The target is glutaredoxin, with the sequence: MKIEIYGIDEPNYRCAGCEQVKKICEESGHKYKFNRIIVMKDGVPTKDDDILHELKQRIEVGILKLPYIFIDNNYVTFSEFKDLIDY

The starting nanobody, numbered sequentially rather than by an antibody scheme, is: EVQLVESGGGLVQAGGSLRLSCAASGSISSNSYMGWYRQAPGKQRVVVASISSSGSPYYSNSVKGRFTISRDNAKNTVYLQMNSLKPEDTAVYYCWLIQSVDLNYWGQGTQVTVSS

This is the structural model for those sequences.
Amino acid sequence: MKIEIYGIDEPNYRCAGCEQVKKICEESGHKYKFNRIIVMKDGVPTKDDDILHELKQRIEVGILKLPYIFIDNNYVTFSEFKDLIDY
Amino acid sequence: EVQLVESGGGLVQAGGSLRLSCAASGSISSNSYMGWYRQAPGKQRVVVASISSSGSPYYSNSVKGRFTISRDNAKNTVYLQMNSLKPEDTAVYYCWLIQSVDLNYWGQGTQVTVSS
């Protein structure tokens, strides 16, 4: 099972959903790749243009609503993620 | 819609102090960032200090140890205490709020002039 997450992983700019998905992966023993679509640059939260571009090649993105979760290259909702990981 | 209202700028002698304030009106995200940029004549606007909603500060190297940023979340207000002011601190200081990375706001700026 290949799990990829696009979200925020910054200590001072938090994403509750991103942290919850990471916690579920870690507690269930599943490996995952975390793509930091928002990074801190000179103390300011900033979009990573390369990672945002990568995400936009995979799905339609309007307003960013993080996290985005992919299992075996398929976009999944948080509910679908929990069902597939049996959590 | 958010509006930013800056105050506290002015003329001060080197070694002196000023306190800048910026009040944000409207609906503010619980994960917002607030901060201060400055722009000297002929220069680019650069970050001075920023602060997370939890109160974690950042300072540029040029102001670290002299300036203190703080934030009152009940009033949606950010403050910049500027001590040991130098002529090179002379600039227009802009309040900034990032509601989300797609939505940020700037104040109109307040002039700070430090004479020798």
């Amino acid at each position: 099972m290949k799990i990829e997450i696009y979200g925020i992983d910054e200590p001072n700019y938090r994403c509750a959903g991103c942290e919850q998905v990471k916690k579920i992966c870690e507690e269930s023993g599943h490996k995952y790749k975390f793509n930091r679509i928002i990074v801190m640059k000179d103390g300011v939260p900033t979009k990573d243009d390369d990672i945002l571009h990568e995400l936009k090649q995979r799905i339609e993105v309007g307003i960013l609503k993080l996290p985005y979760i992919f299992i075996d290259n398929n976009y999944v909702t948080f509910s679908e993620f929990k069902d597939l990981i049996d959590y | 819609e958010v509006q930013l209202v800056e105050s506290g700028g002015g003329l001060v002698q080197a070694g002196g102090s000023l306190r800048l304030s910026c009040a944000a009106s409207g609906s503010i995200s619980s994960n917002s960032y607030m901060g201060w940029y400055r722009q000297a004549p002929g220069k680019q606007r650069v970050v001075v200090a920023s602060i997370s909603s939890s109160g974690s500060p950042y300072y540029s190297n040029s102001v670290k140890g002299r300036f203190t940023i703080s934030r009152d979340n009940a009033k949606n207000t950010v403050y910049l205490q500027m001590n040991s002011l130098k002529p090179e601190d002379t600039a227009v200081y802009y309040c900034w709020l990032i509601q989300s990375v797609d939505l940020n706001y700037w104040g109109q700026g307040t002039q700070v002039t430090v004479s020798s």

Every structure and outcome here is a computed prediction, with no laboratory measurement behind it.

The first mutant combines N31R in CDR1 with Y58L in CDR2 and ranks far lower than the starting design, which remains the reference. Originally, N31 rests against target Y13 and hydrogen-bonds to the backbone of target R14, while Y58 covers target D42 and G43. The mutant has no reliable pose, so neither edit can be singled out.

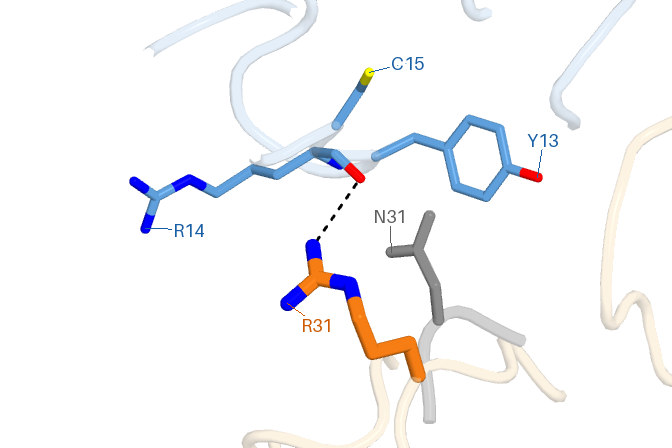
N31R beside target Y13, R14 and C15, with the old side chain gray, the new one orange and the target's residues blue. Here and below, any dashes link polar atoms that lie close in one sampled model; the description keeps to bonds found in a majority of the models.

Y58P with D102Y, in CDR3, is predicted to destabilize the complex severely, leaving its geometry uncertain. The edits remove both the ring lying over target D42 and G43 and the salt bridge to target K47. Proline may also distort the binder's strand.

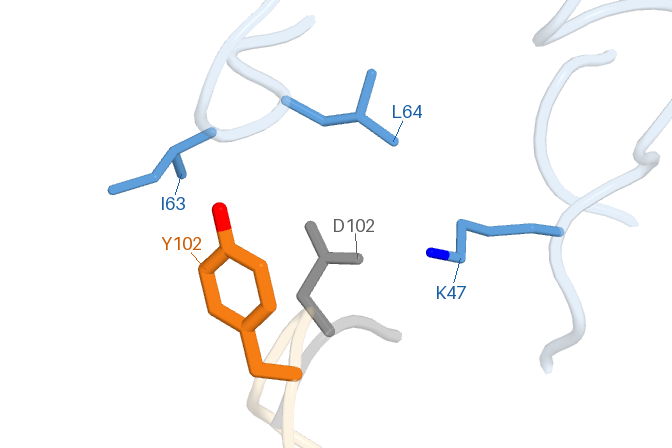
D102Y, overlaid on the earlier pose, near target K47, I63 and L64.

V101L with D102T ranks higher and becomes the reference. V101 sits against target I38 and K47, whereas the longer leucine reaches target L64 and L66. T102 only grazes target K47, giving up the salt bridge. Elsewhere, binder V47 meets target V44, and binder Y33 loses its hydrogen bond to the backbone of target N12. The new hydrophobic packing plausibly outweighs the polar losses, although the edits are not separated here.

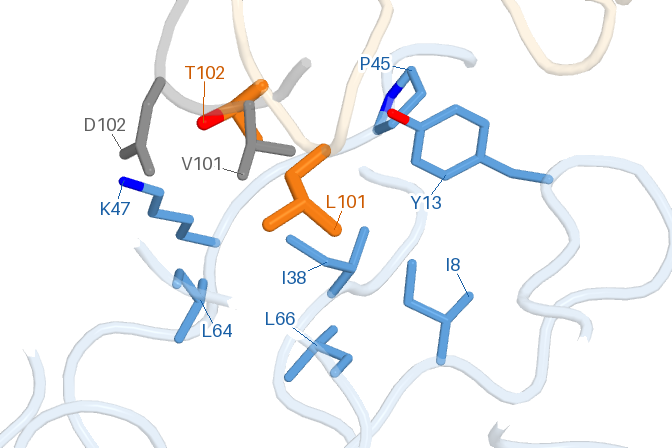
V101L and D102T among target I38, K47, L64 and L66.

Y33F, in CDR1, is computed to be unfavorable. Phenylalanine touches target N12, Y13, M40 and P45 just as tyrosine does. The hydroxyl seems to matter, but its earlier hydrogen bond is already absent from the reference, so the contacts do not explain the drop.

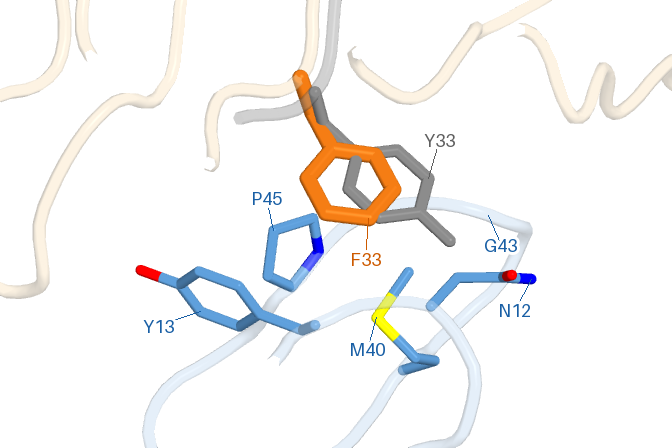
Y33F with target N12, Y13, M40 and P45.

Y33L ranks far lower, and no dependable pose emerges. Leucine is hydrophobic but shorter than tyrosine and not flat, so it probably cannot span the surface from target N12 to P45.

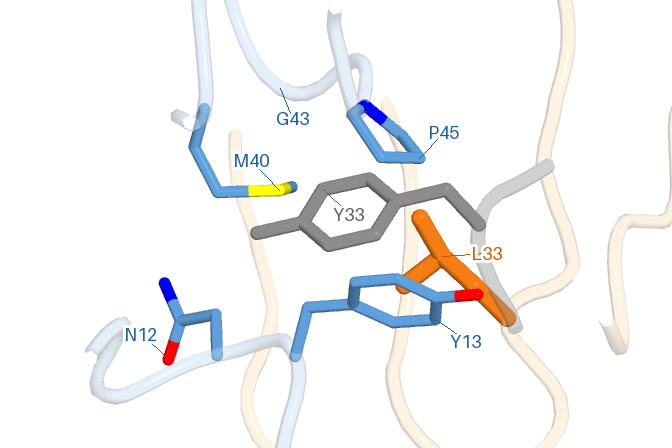
Y33L facing target N12, Y13, M40 and P45.

Together, S56T in CDR2 and Q99V in CDR3 are predicted to destabilize the complex. The hydrogen bond from S56 to target N12 gives way to simple packing by threonine. Q99 brushes target Y13, while valine finds no consistent partner. Either loss could be responsible.

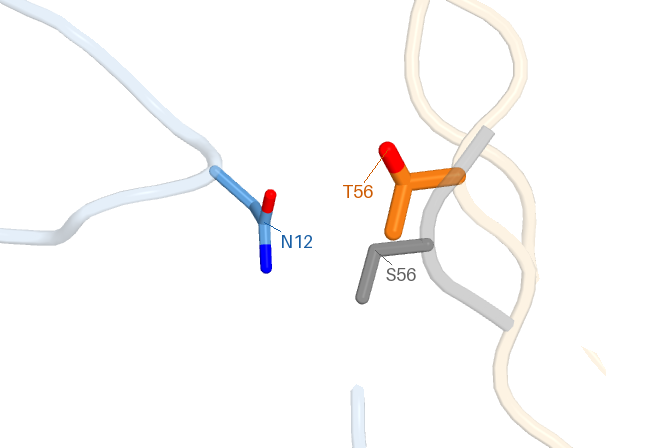
S56T next to target N12.

The mutant carrying I28V in CDR1 and S52P in CDR2 is computed to be favorable, and both edits pass into the reference. Neither residue at position 28 makes lasting contact with the target. S52 hardly reaches target N12, but proline settles against it and may also stiffen the loop, making it the likelier contributor.

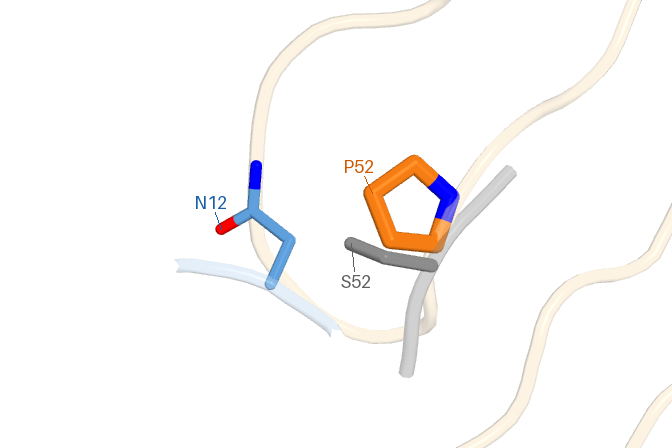
S52P beside target N12.

Pairing S50R in CDR2 with T102S is predicted to be strongly destabilizing, with no trustworthy pose. S50 hydrogen-bonds to the backbone of target G43, a close approach that may leave no room for arginine. T102 has only marginal contact with target K47 to lose, so suspicion falls mainly on position 50.

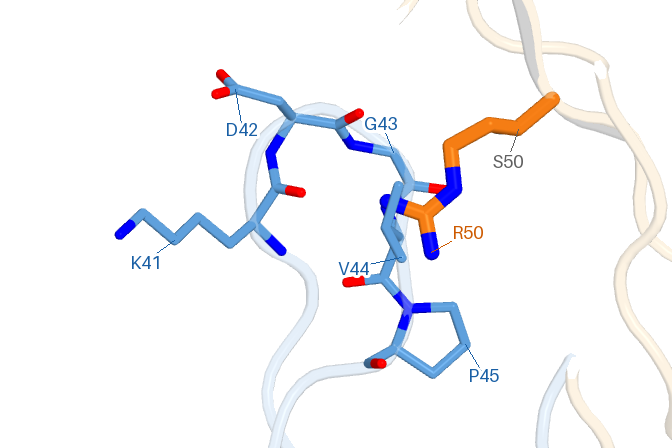
S50R, overlaid on the earlier pose, near target D42, G43 and V44.

P52S with T102D ranks lower. The aspartate restores the salt bridge to target K47 and hydrogen-bonds to the backbone of target L64, and binder S54 gains a hydrogen bond to target N12. Serine at 52, however, loses proline's snug contact with that asparagine. The added polar bonds apparently fail to compensate.

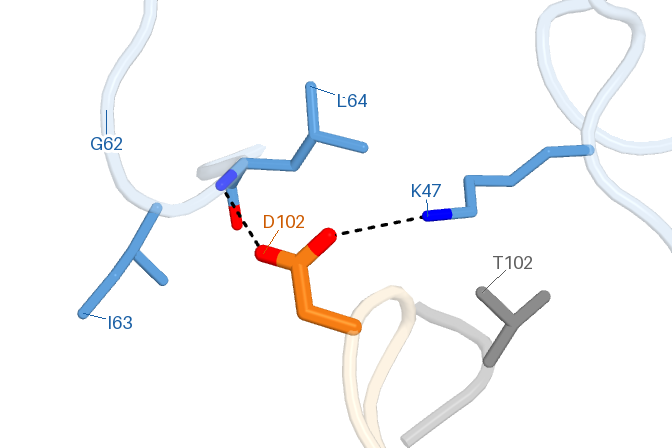
T102D near target K47 and L64, with the old binder overlaid on the new pose.

Introducing N31F and, in CDR3, I98W is computed to be highly unfavorable. F31 lies against target N12 and Y13 but loses asparagine's packing and backbone hydrogen bond at target R14. W98 keeps isoleucine's contact with target P45 and adds target Y13, which binder Y33 no longer touches. The new rings may be crowding out a useful contact.

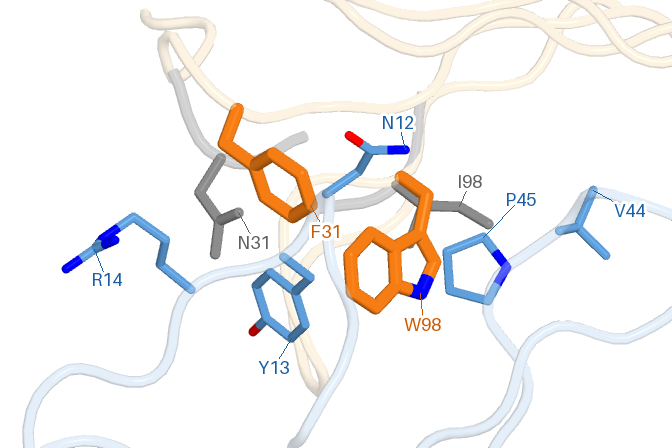
N31F and I98W around target N12, Y13, R14 and P45.

S56H leaves the ranking essentially unchanged and is not kept. In the current reference S56 only skims target N12, and histidine does the same, suggesting a peripheral position with room to spare. Binder S54 gains a hydrogen bond to target N12 without evident benefit.

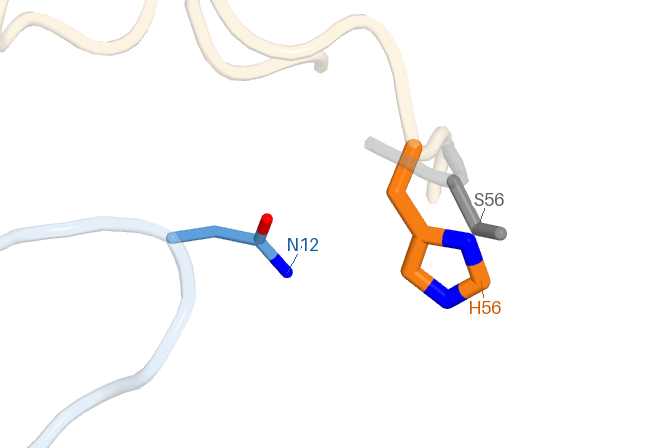
S56H alongside target N12.

T102D alone is computed to be about neutral, so threonine stays. A glancing contact with target K47 becomes a salt bridge, whose gain may be offset by the cost of pulling both charges away from water. This result points to the loss of proline as the reason P52S with T102D ranks lower.

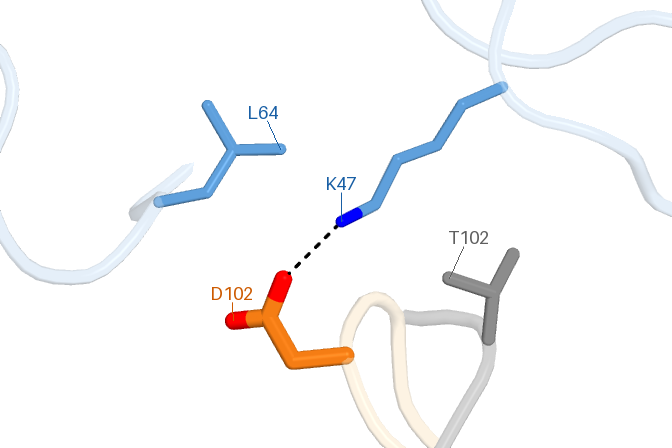
T102D by target K47 and L64, with the old binder overlaid on the new pose.

With S50E and P52K, the mutant ranks far lower and cannot be placed reliably on the target. Long, charged side chains replace the serine bonded to the backbone of target G43 and the proline against target N12. Crowding is plausible at both sites, and glutamate could also be repelled by nearby target D42.

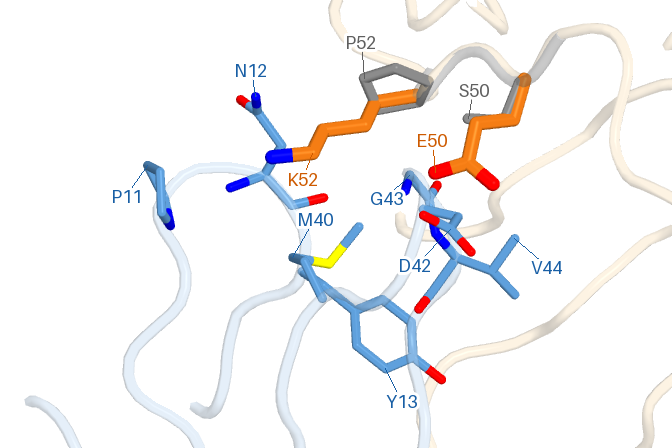
S50E and P52K, overlaid on the earlier pose, near target N12, D42 and G43.

L101V with T102D is predicted to destabilize the complex. Valine touches target I38, K47 and L64 and makes a backbone hydrogen bond to target Y13, but it falls short of target L66. The aspartate bonds to target K47 and the backbone of target L64, while binder V47 loses target V44. Since T102D alone is neutral, leucine's longer reach is probably what is missed.

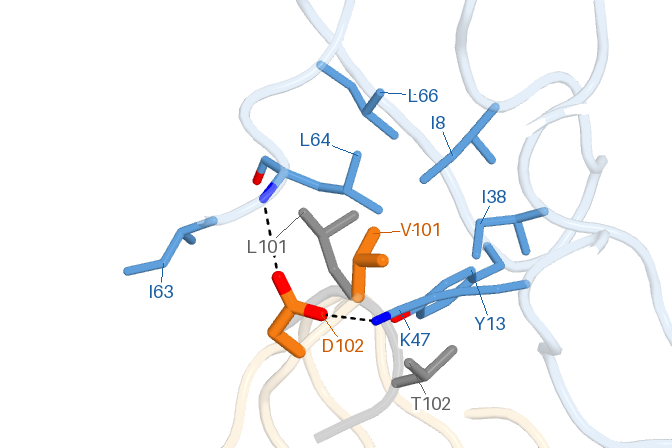
L101V and T102D among target Y13, I38, K47, L64 and L66.

A large destabilization is predicted for Y33I with T102W. Isoleucine retains target Y13, M40 and P45 but not N12. Tryptophan leans on target L64 instead of grazing K47, and binder V47 again leaves target V44. The result fits the other replacements of Y33, though the bulky tryptophan may contribute.

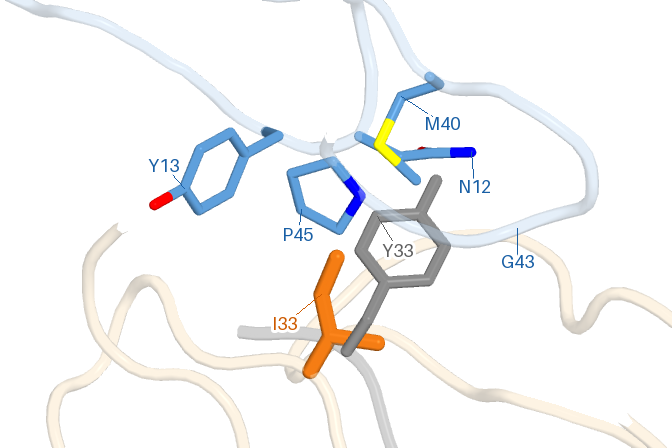
Y33I with target N12, Y13, M40 and P45.

N31V plus Y58R ranks far lower, yielding no credible pose. Valine's side chain cannot hydrogen-bond to the backbone of target R14, and arginine replaces the ring over target D42 and G43. Any attraction to that aspartate is not enough to rescue the pair.

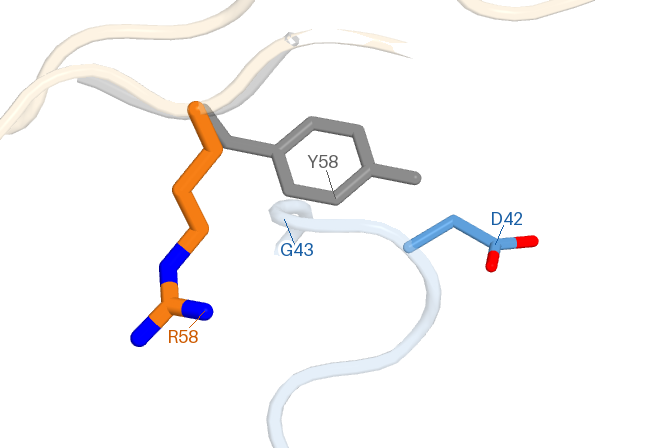
Y58R, overlaid on the earlier pose, near target D42 and G43.

Y33K with S56Y is computed to be very unfavorable, and its placement is unresolved. Lysine would bring a charge to the largely nonpolar surface of target Y13, M40 and P45. Position 56, at the fringe by target N12, tolerates histidine, so Y33K is the more probable cause.

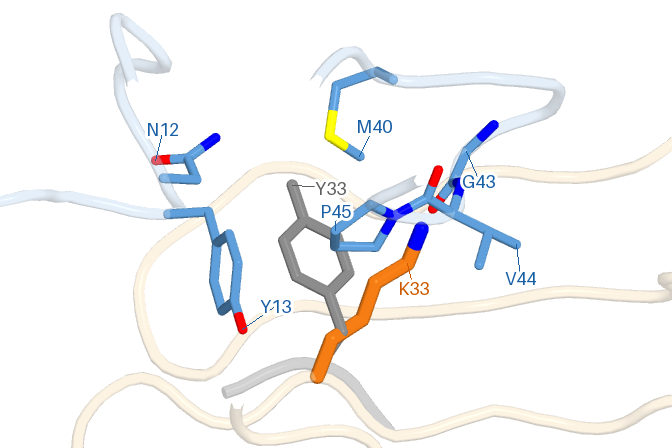
Y33K, overlaid on the earlier pose, facing target N12, Y13, M40 and P45.

S50N ranks lower. Asparagine presses against target V44 but loses serine's hydrogen bond to the backbone of target G43, and binder V47 loses its own contact with target V44. Polarity alone seems insufficient here, perhaps because the amide sits farther out than the hydroxyl does.

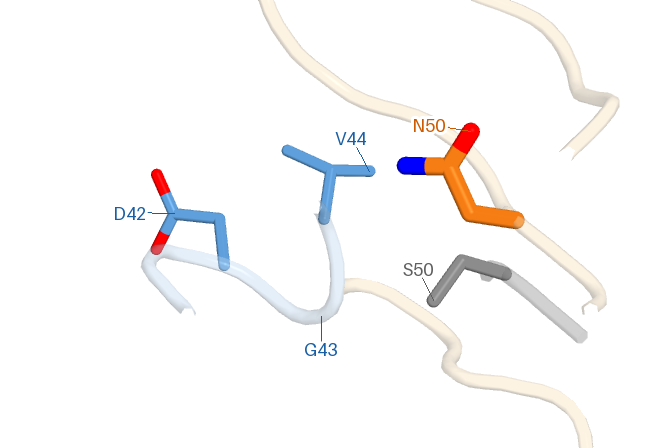
S50N beside target D42, G43 and V44.

S50T is predicted to stabilize the complex substantially and becomes the reference. Threonine keeps the hydrogen bond to the backbone of target G43 and also packs against that glycine. Binder W96 gains target P45, and binder T102 settles onto target I38 and K47, although binder V47 loses target V44. The extra methyl appears to fill a small gap while preserving the hydroxyl's position, seating the binder more closely.

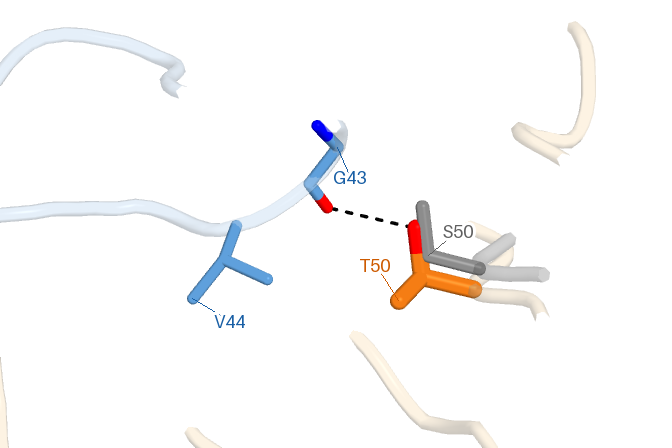
S50T next to target G43 and V44.

The best design carries I28V, S50T, S52P, V101L and D102T, ranks far higher than the start and has a confidently predicted interface. Its sequence is: EVQLVESGGGLVQAGGSLRLSCAASGSVSSNSYMGWYRQAPGKQRVVVATIPSSGSPYYSNSVKGRFTISRDNAKNTVYLQMNSLKPEDTAVYYCWLIQSLTLNYWGQGTQVTVSS

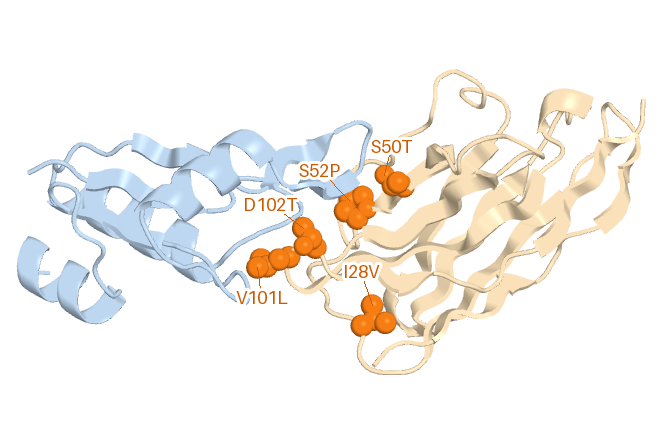
The final complex, with the target pale blue, the binder pale orange and the side chains that differ from the start as orange spheres.

Against this target, the predictions favor close packing supported by hydrogen bonds to the target's backbone. Binder position 33 calls for tyrosine across target N12, Y13, M40 and P45, where even phenylalanine ranks lower. Position 50 suits a short hydroxyl side chain at target G43, with threonine best. Proline at 52 appears to suit target N12, and leucine at 101 reaches the hydrophobic patch of target I38, L64 and L66.

Binder N31 at target Y13 and R14, Y58 over target D42 and G43, and I98 on target P45 are worth keeping, though they are only changed in paired edits. Binder W96 on target V44 and P45 is never varied. Positions 56 and 102 allow some latitude, and a salt bridge from 102 to target K47 brings no predicted gain by itself. The results argue against replacing Y33, putting longer or charged side chains at 50, crowding target Y13 with additional rings, or giving up packing for extra polar bonds.